# Fitting a nanobody to the FKBP-type domain of trigger factor

How does a protein grip a surface where greasy side chains lie among exposed backbone groups and charged carboxylates? Nonpolar surface rewards a close fit, while polar groups need new partners once their water is displaced. That is the problem posed by our target, the FKBP-type PPIase domain of trigger factor from Arthrobacter sp.

The target sequence is: GDFLTIDITASIDGAEVDSASGLSYQVGAGTMLEGLDEAVTGLSADEDAIFDTTLVGGDHAGEAAQVKVVVKSVKERELP

Our starting nanobody, with 122 residues, is: QVQLQESGGGLVQAGDSLRLSCTTSGSISSIKAMGWFRQAPGEEREFGASINSRGDTLYADSVKGRFTISRDNAKNTVYLQMNSLKAEDTAVYYCAAARSEDSIFIRQYDYWGQGTQVTVSS

A model of the two together, with the target as the first chain:
Amino acid sequence: GDFLTIDITASIDGAEVDSASGLSYQVGAGTMLEGLDEAVTGLSADEDAIFDTTLVGGDHAGEAAQVKVVVKSVKERELP
Amino acid sequence: QVQLQESGGGLVQAGDSLRLSCTTSGSISSIKAMGWFRQAPGEEREFGASINSRGDTLYADSVKGRFTISRDNAKNTVYLQMNSLKAEDTAVYYCAAARSEDSIFIRQYDYWGQGTQVTVSS
């Protein structure tokens, strides 16, 4: 899969509880947050998606959260 | 209790390389991911790279292709090989550990080292 540069924000009840910016994420990796891979599949630069997931680890482990992911750029992998 | 100790920081010129090390001790069986974060003066601490117990790695786009995270389980040590260093890489680098495999958010990291300074002059 392609490599994306993404910004992600997790919110609970409308309040941001965590974030990560400028991550290099490979589409199809499937090992980050549940639902992230599906949410970013097919997105182009400057597009975003919102999905629901359950946070793992940290102060909010096990809590349902709304995650917004913004695709900043897309870089094609040289090999499939 | 888990303790993290960073080493390998220093002053280098742009284009140089450095390798950071982070050794873990204490109750380490609960650790599922290790990461490197960095903080420039006046800025928030930001994600650099991580590696989980399955060997999956994640990088910030700003360091992808230049930095490599790896680990040596026999030594309980995680490394950050930093190549082609730039002035904007100047920061205090923090080693962190999390109890979850898929730890991408800063607040998922429960244990932190004291930091090691990396300064890149142009």
């Amino acid at each position: 899969g392609d490599f994306l540069t993404i910004d992600i924000t997790a919110s609970i009840d409308g309040a941001e509880v965590d974030s990560a910016s400028g991550l290099s994420y490979q589409v199809g990796a499937g090992t980050m947050l549940e639902g992230l891979d599906e949410a970013v599949t097919g997105l182009s630069a400057d597009e975003d998606a919102i999905f629901d997931t359950t946070l793992v680890g940290g102060d909010h482990a096990g809590e349902a959260a709304q995650v917004k992911v913004v695709v900043k750029s897309v870089k094609e992998r040289e090999l499939p | 209790q888990v303790q993290l100790q960073e080493s390998g920081g220093g002053l280098v010129q742009a284009g140089d390389s450095l390798r950071l090390s982070c050794t873990t001790s204490g109750s380490i069986s609960s650790i599922k991911a290790m990461g490197w974060f960095r903080q420039a003066p006046g800025e928030e601490r930001e994600f650099g790279a991580s590696i989980n117990s399955r060997g999956d790695t994640l990088y910030a786009d700003s360091v992808k292709g230049r930095f490599t995270i790896s680990r040596d389980n026999a030594k309980n040590t995680v490394y950050l090989q930093m190549n082609s260093l730039k002035a904007e890489d100047t920061a205090v680098y923090y080693c962190a550990a999390a109890r979850s495999e898929d730890s991408i958010f800063i607040r998922q990291y429960d244990y932190w080292g004291q930091g090691t300074q990396v300064t890149v002059s142009s």

Numbering runs sequentially along each chain, without an antibody scheme. Every structure and binding effect here is a computational prediction, and none was measured.

At the outset, the binder's CDR3 loop lies across target Ile8, Asp18, Leu33 and Val56. CDR2 meets target Ser24 and Met32, and framework residues reach target Phe3, Thr5 and Leu23. At each step, a script makes replacements in the binder, and we compare the result with the running best.

## Step 1: Ile104Val

We begin in CDR3, where Ile104 rests against target Ile8, Met32 and Leu33. With valine there, predicted binding is essentially unchanged. The shorter side chain keeps Ile8 and Met32 but no longer reaches Leu33, so that contact seems dispensable. We stay with the starting design.

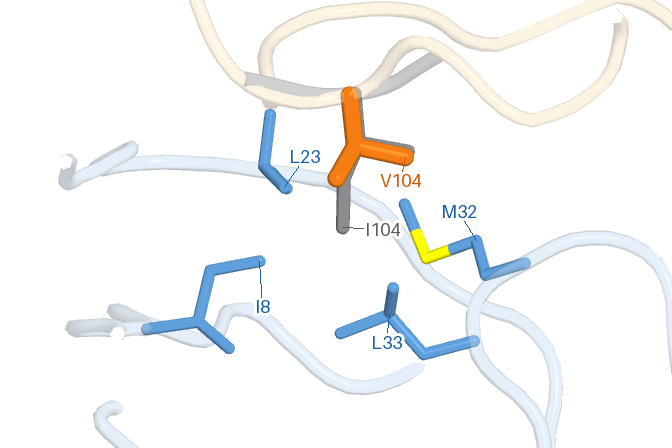
Ile104Val beside target Ile8, Leu23, Met32 and Leu33, with the old side chain gray, the new one orange and target residues blue. Dashes in these pictures mark polar contacts in a single prediction; the text goes by what most predictions agree on, which may be fewer bonds.

## Step 2: Arg54His/Tyr59Trp/Asp102Ala

In CDR2, Arg54 grazes target Thr31, and Tyr59 forms a backbone-to-backbone hydrogen bond with target Ser24. In CDR3, Asp102 lies against target Thr31 and Met32. The variant ranks about level and is not kept.

His54 finds no steady partner, and Ala102 retains only Met32. Trp59 preserves the backbone bond, which does not directly involve its side chain. Small losses may be offset by new hydrogen bonds from binder Asp56 and Lys64 to target Thr31 and Ser24, respectively.

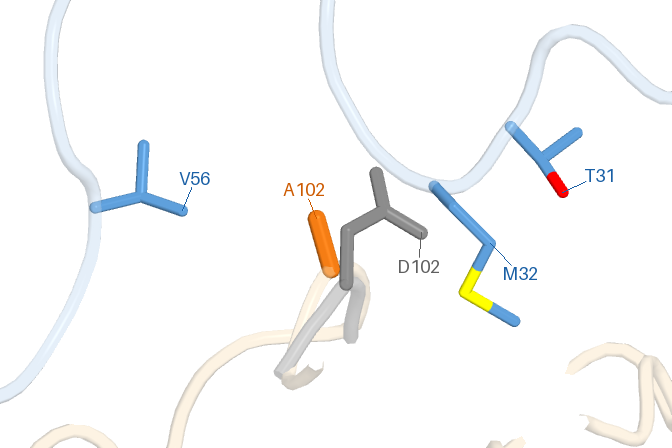
Asp102Ala with target Thr31, Met32 and Val56.

## Step 3: Tyr59Glu/Ser100Asn/Ile106Ala

Tyr59 supplies that backbone bond to target Ser24, while in CDR3, Ser100 touches target Val56 and Ile106 brushes target Asp18 and Ser19. Computed binding goes down, and the starting design stays.

No reliable bound arrangement emerges, so we cannot read new contacts. Losing bulk at 59 or 106 might loosen the binder's own structure, or Asn100 might crowd the target.

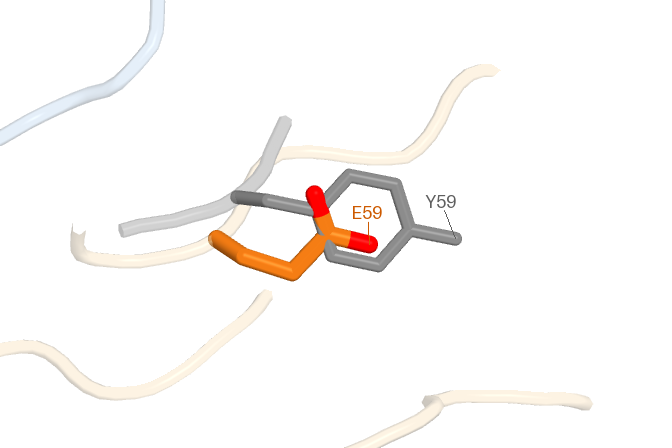
Tyr59Glu, with no target residue near enough to be drawn.

## Step 4: Leu58Ala/Phe105Gly/Asp110Tyr

Leu58 of CDR2 leans on target Met32. In CDR3, Phe105 nestles among target Ile8, Ala10, Asp18, Ser19 and Leu33, and Asp110 just reaches target Gly58. This combination is predicted to impair binding severely, and we discard it.

The binder's placement becomes uncertain. Deleting such a well-surrounded ring is the obvious suspect, although the other replacements could contribute.

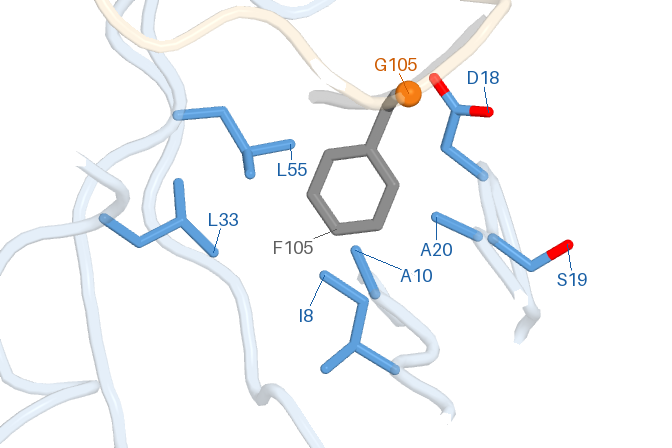
Phe105Gly, overlaid on the earlier pose, with target Ile8, Ala10, Asp18, Ser19 and Leu33.

## Step 5: Leu58Tyr/Phe105Lys

Again we change Leu58, the neighbor of target Met32, and Phe105, whose ring lies by target Ile8 and Ala10. The pair ranks far worse and is dropped, with no trustworthy complex to inspect. Lysine probably brings an unwelcome charge into nonpolar surroundings, but its effect is entangled with that of Tyr58.

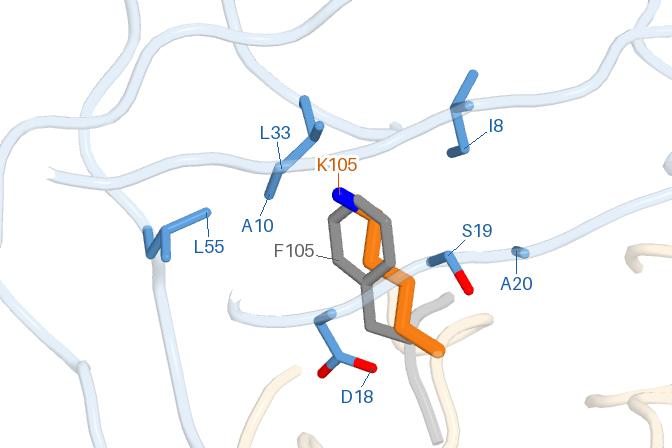
Phe105Lys, superimposed on the earlier pose, among target Ile8, Ala10, Asp18 and Leu33.

## Step 6: Leu58Arg/Ile106Gln/Gln108Ser

Leu58 covers target Met32, and Ile106 skims target Asp18 and Ser19. Gln108, in CDR3, hydrogen-bonds to the backbone of target Val56 and rests on Gly57. The replacements are predicted to impair binding, so we leave them behind.

The docking is too uncertain to assign blame. Serine may be too short for the backbone bond, and the other two changes trade greasy side chains for polar ones.

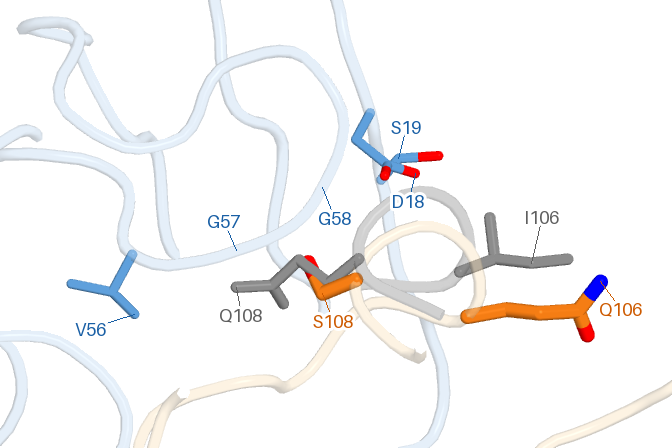
Gln108Ser and Ile106Gln near target Asp18, Ser19, Val56, Gly57 and Gly58.

## Step 7: Phe105Lys

Now Phe105 alone gives up its place among target Ile8, Ala10, Asp18, Ser19 and Leu33. Computed binding falls sharply, and no dependable pose remains.

This replacement is therefore damaging by itself. Even with target Asp18 nearby as a possible charge partner, a flexible lysine apparently cannot stand in for a flat, nonpolar ring. We keep phenylalanine.

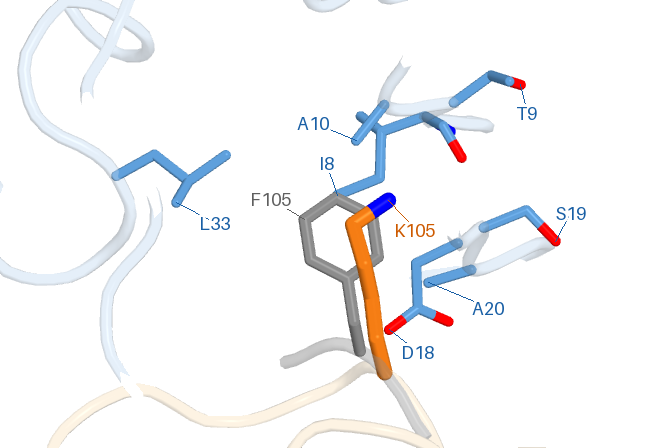
Phe105Lys, placed on the earlier pose, with target Ile8, Thr9, Ala10, Asp18 and Leu33.

## Step 8: Asp102Asn/Ile106Leu/Arg107Trp

Asp102 touches target Thr31 and Met32, and Ile106 sits at the edge of target Asp18 and Ser19. Its CDR3 neighbor Arg107 forms a salt bridge and a backbone hydrogen bond with Asp18, and also bonds to the backbone of target Val17.

The variant ranks worse and is set aside. Its pose is unresolved, so we can only suspect that bulky tryptophan suits this polar spot poorly.

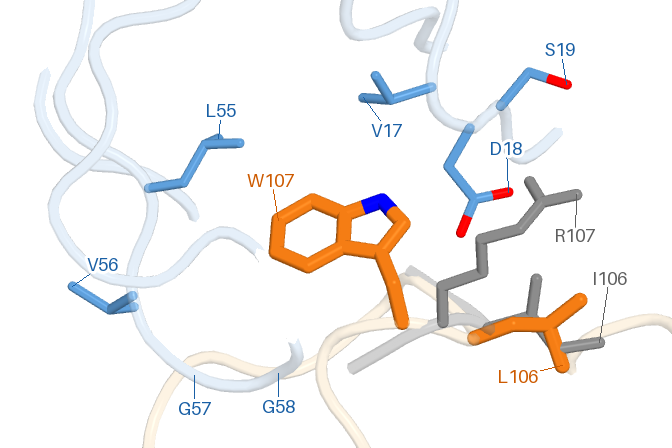
Arg107Trp and Ile106Leu near target Val17, Asp18, Ser19 and Leu55 to Gly58.

## Step 9: Gln108Glu

Gln108 lies on target Gly57 and hydrogen-bonds to the backbone of Val56. Exchanging its amide for a carboxylate is predicted to improve binding, and this becomes the running best.

Glu108 bonds to the backbones of both Val56 and Gly57. A carboxylate accepts hydrogen bonds through either oxygen, which plausibly suits backbone NH groups in this target loop. Elsewhere, binder Phe105 gains contact with target Thr9 and Leu55, and binder Lys64 bonds to target Ser24.

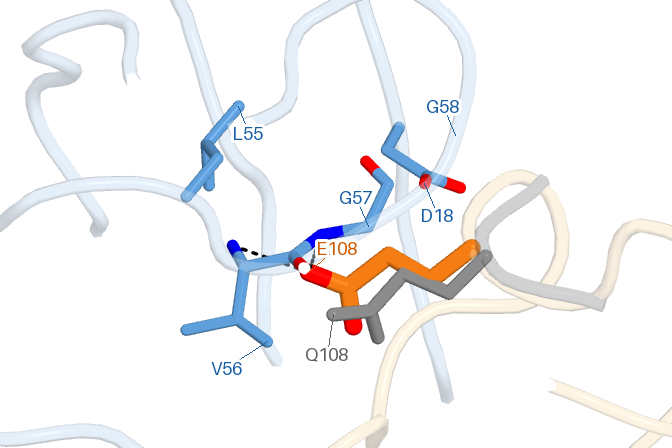
Gln108Glu beside target Asp18, Leu55, Val56, Gly57 and Gly58.

## Step 10: Asp102Val/Ser103Trp/Phe105Met

In the running best, Asp102 touches target Met32, Ser103 grazes target Val56, and Phe105 fills a patch that includes target Ile8, Ala10, Leu55 and Val67. The variant ranks much worse, has no convincing pose and is dropped. Methionine is greasy but may lack the ring's shape, though either accompanying change could also disrupt CDR3.

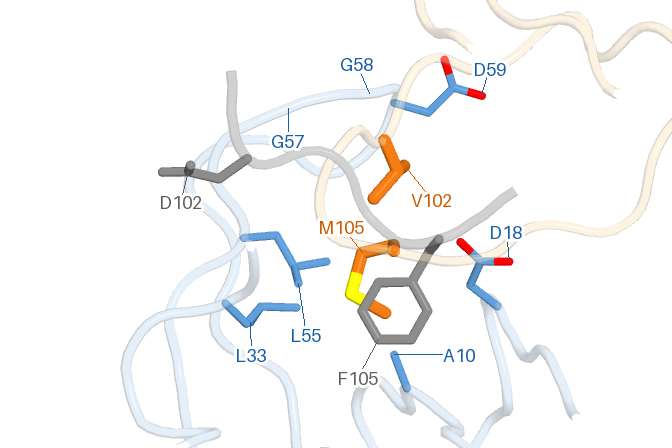
Phe105Met and Asp102Val with target Ala10, Asp18, Leu33 and Leu55.

## Step 11: Ile104Leu/Arg107His/Glu108Gln

Ile104 contacts target Ile8, Leu23 and Met32, Arg107 holds target Asp18, and Glu108 bonds to the backbones of target Val56 and Gly57. Computed binding goes down, so the step 9 design stands.

Leu104 trades Leu23 for Leu33, and His107 still hydrogen-bonds to Asp18. Gln108 loses the Gly57 bond, while binder Phe105 slips away from target Leu55 and Val67. Undoing step 9 is a likely cause, though it is not isolated here.

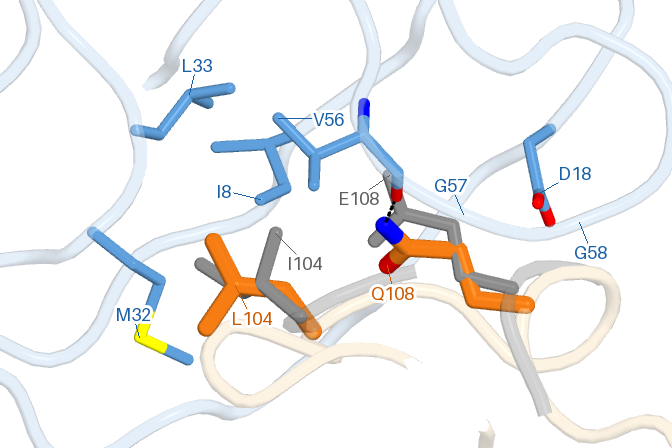
Ile104Leu and Glu108Gln with target Ile8, Met32, Leu33, Val56 and Gly57.

## Step 12: Asp102Ile

Asp102 rests against target Met32, a nonpolar neighbor for a charged residue. Isoleucine here is predicted to impair binding greatly, and we reject it. With no credible pose, contacts cannot tell us why. One possibility is that branching at the beta carbon, right beside the backbone, strains the loop, as it might have with valine in step 10.

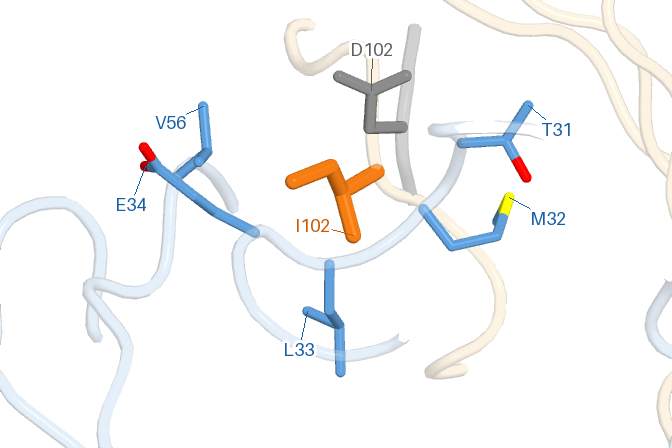
Asp102Ile near target Thr31, Met32, Leu33, Glu34 and Val56.

## Step 13: Asp102Leu/Ile104Phe/Ile106Val

Asp102 still touches target Met32, Ile104 meets target Ile8, Leu23 and Met32, and Ile106 makes a backbone hydrogen bond to target Asp18. This set ranks better, and all three replacements join Glu108 in the running best.

Leu102 reaches target Leu33 and Leu55, Phe104 lies against Ile8, Leu23 and Leu33, and Val106 only skims Asp18. Binder Arg107 gains a backbone bond to target Gly58. The loop seems to cover the greasy surface better, and leucine branches farther out than isoleucine, which may explain the contrast with step 12. Still, the credit belongs to the group.

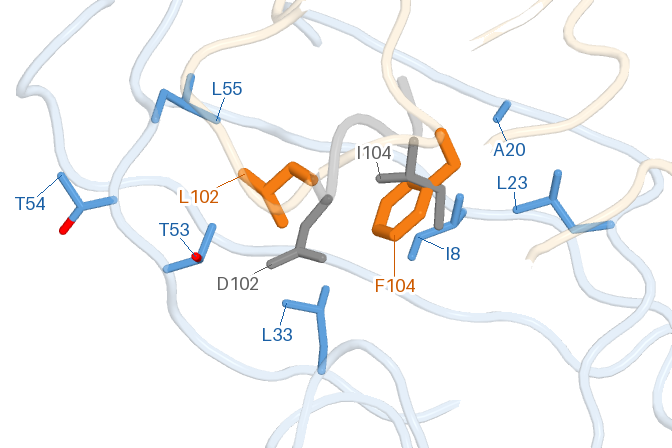
Ile104Phe and Asp102Leu among target Ile8, Leu23, Leu33 and Leu55.

## Step 14: Ser100Tyr

The small Ser100 sits against target Val56. With tyrosine, computed binding drops steeply and the binder has no well-defined placement. There is probably too little room, which would also fit the asparagine variant in step 3. Serine stays.

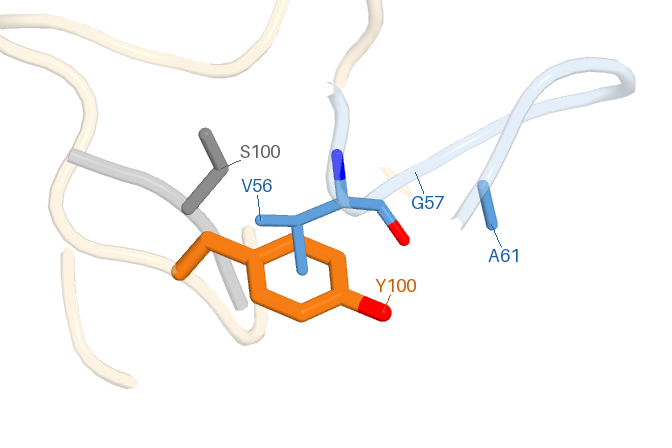
Ser100Tyr, overlaid on the earlier pose, beside target Val56, Gly57 and Ala61.

## Step 15: Asp56Ser/Tyr59His/Glu108Thr

Asp56 of CDR2 lightly touches target Gly30, Thr31 and Met32, and Tyr59 pairs with the backbone of target Ser24. Glu108 lies on target Leu55 and Val56, bonding to the Val56 and Gly57 backbones.

The variant ranks far worse and is discarded, without a reliable structure. Threonine lacks glutamate's reach and charge, a plausible cause, but the CDR2 changes may matter too.

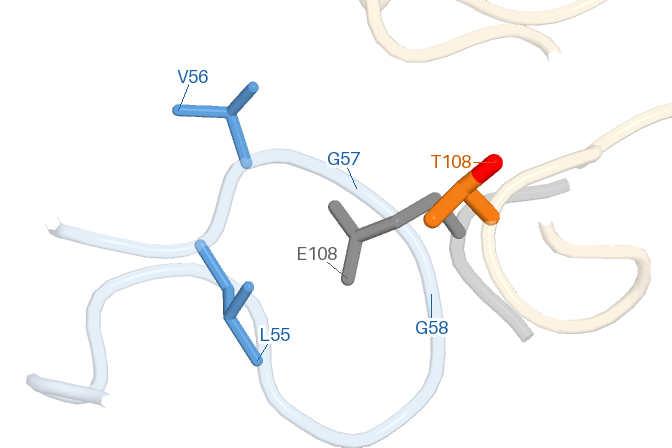
Glu108Thr with target Leu55, Val56, Gly57 and Gly58.

## Step 16: Phe105Ser

The Phe105 ring now contacts target Ile8, Thr9, Ala10, Asp18 and Ser19. Serine is predicted to impair binding heavily, and is not kept.

Ser105 hydrogen-bonds to Asp18 but abandons the rest of the patch, and the whole binder shifts. Binder Asp56 moves onto target Tyr25 and Val27, while framework Asp61 loses target Thr5 and Gly22. We can infer that the ring helps position the entire nanobody.

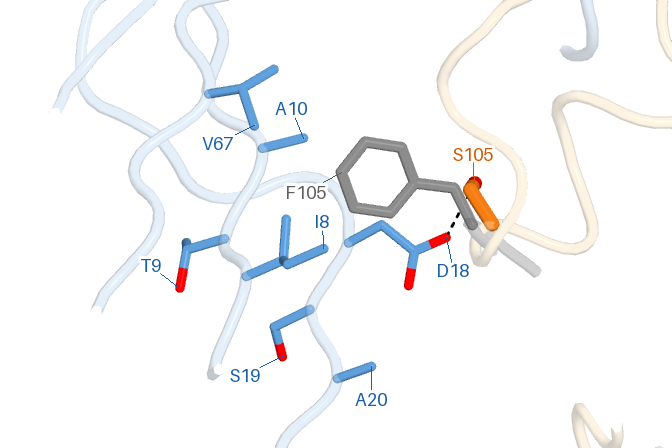
Phe105Ser with target Ile8, Thr9, Ala10, Asp18, Ser19 and Val67.

## Step 17: Asp56Glu/Ser103Leu

Both residues are peripheral, with Asp56 skirting target Gly30 to Met32 and Ser103 grazing Met32. Computed binding goes down by a wide margin, and the running best is unchanged.

Yet Glu56 hydrogen-bonds to target Thr31, and Leu103 settles on Met32. These contacts do not explain the loss, and they remind us that touching more of the target need not help.

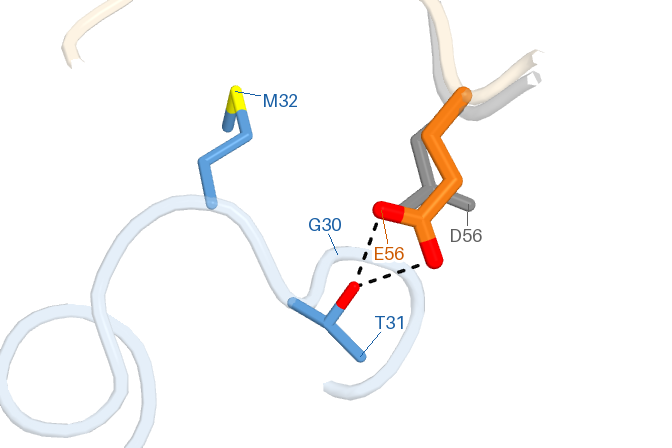
Asp56Glu beside target Gly30, Thr31 and Met32.

## Step 18: Arg107Tyr/Glu108Gln

Arg107 lies on target Asp18 and hydrogen-bonds with Val17, Asp18 and Gly58, while Glu108 grips the backbone of target Val56 and Gly57. The pair ranks far worse, yields no secure pose and is dropped. Losing the carboxylate probably hurts again, and tyrosine, like tryptophan earlier, may be too large a ring for position 107.

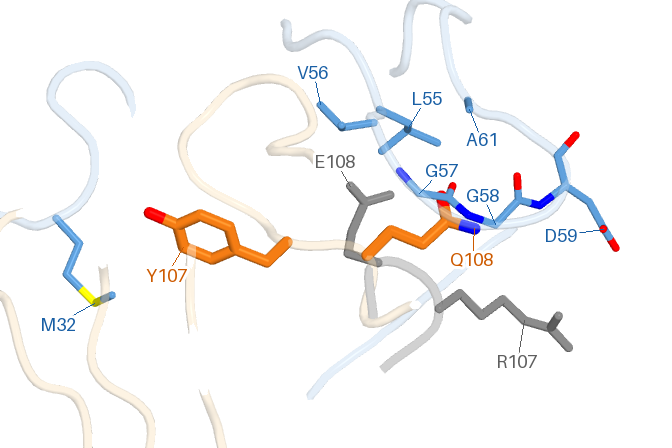
Arg107Tyr and Glu108Gln, laid over the earlier pose, near target Leu55 to Asp59.

## Step 19: Asn52Val/Arg107His

Asn52 of CDR2 makes only glancing contact with target Met32, and Arg107 has the same partners, target Val17, Asp18 and Gly58. Together, these replacements are predicted to improve binding, and we carry both forward.

Val52 remains marginal. His107 loses the Val17 bond but keeps its backbone bonds to Asp18 and Gly58, so the contacts offer no clear reason for the gain. Histidine is evidently acceptable here, which suggests that the loss in step 11 came from its companions or their context.

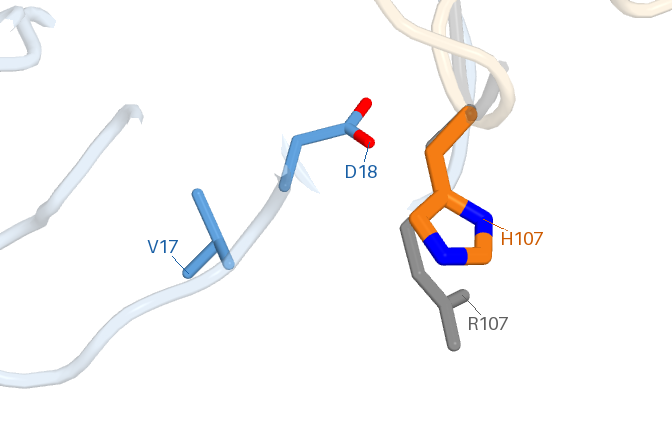
Arg107His beside target Val17 and Asp18.

## What this target wants from a binder

The best design overall carries Asn52Val/Asp102Leu/Ile104Phe/Ile106Val/Arg107His/Gln108Glu. It ranks far better than the start, and its interface is predicted with confidence.

Its sequence is: QVQLQESGGGLVQAGDSLRLSCTTSGSISSIKAMGWFRQAPGEEREFGASIVSRGDTLYADSVKGRFTISRDNAKNTVYLQMNSLKAEDTAVYYCAAARSELSFFVHEYDYWGQGTQVTVSS

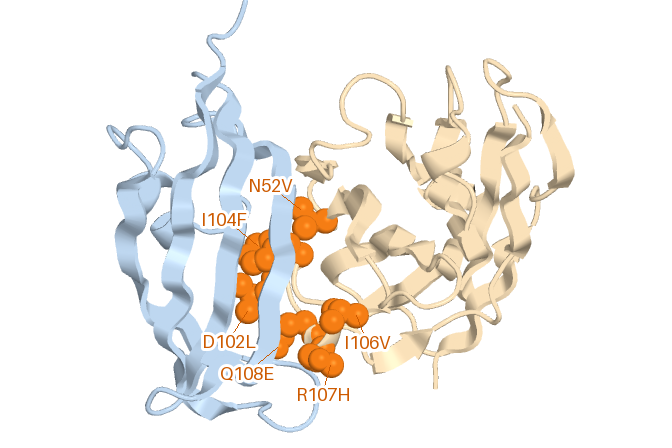
The final complex, with the target pale blue, the binder pale orange and side chains that differ from the start as orange spheres.

The predictions favor a nonpolar CDR3 core, anchored by Phe105 against target Ile8, Ala10 and Val67. Beside it, they favor Leu102 on target Leu33 and Leu55 and Phe104 on target Ile8 and Leu23, although these two arrived together with Val106.

Around that core, they favor hydrogen bonds to the target's backbone. Glutamate at binder position 108, facing target Val56 and Gly57, is the one gain traced to a single replacement. Position 107 bonds through its own backbone to target Asp18 and Gly58, and accommodates histidine or arginine. Outside CDR3, the modelled interface retains Phe47 on target Leu23, Leu58 on target Met32, Tyr59 paired with target Ser24, and Asp61 bonded to target Thr5 and Gly22.

Finally, the predictions argue against small or charged side chains at binder position 105, bulk at 100, beta branching at 102 and loss of the carboxylate at 108. More tentatively, since these changes came in groups, they also disfavor large rings at 107 and enlarging Ser103.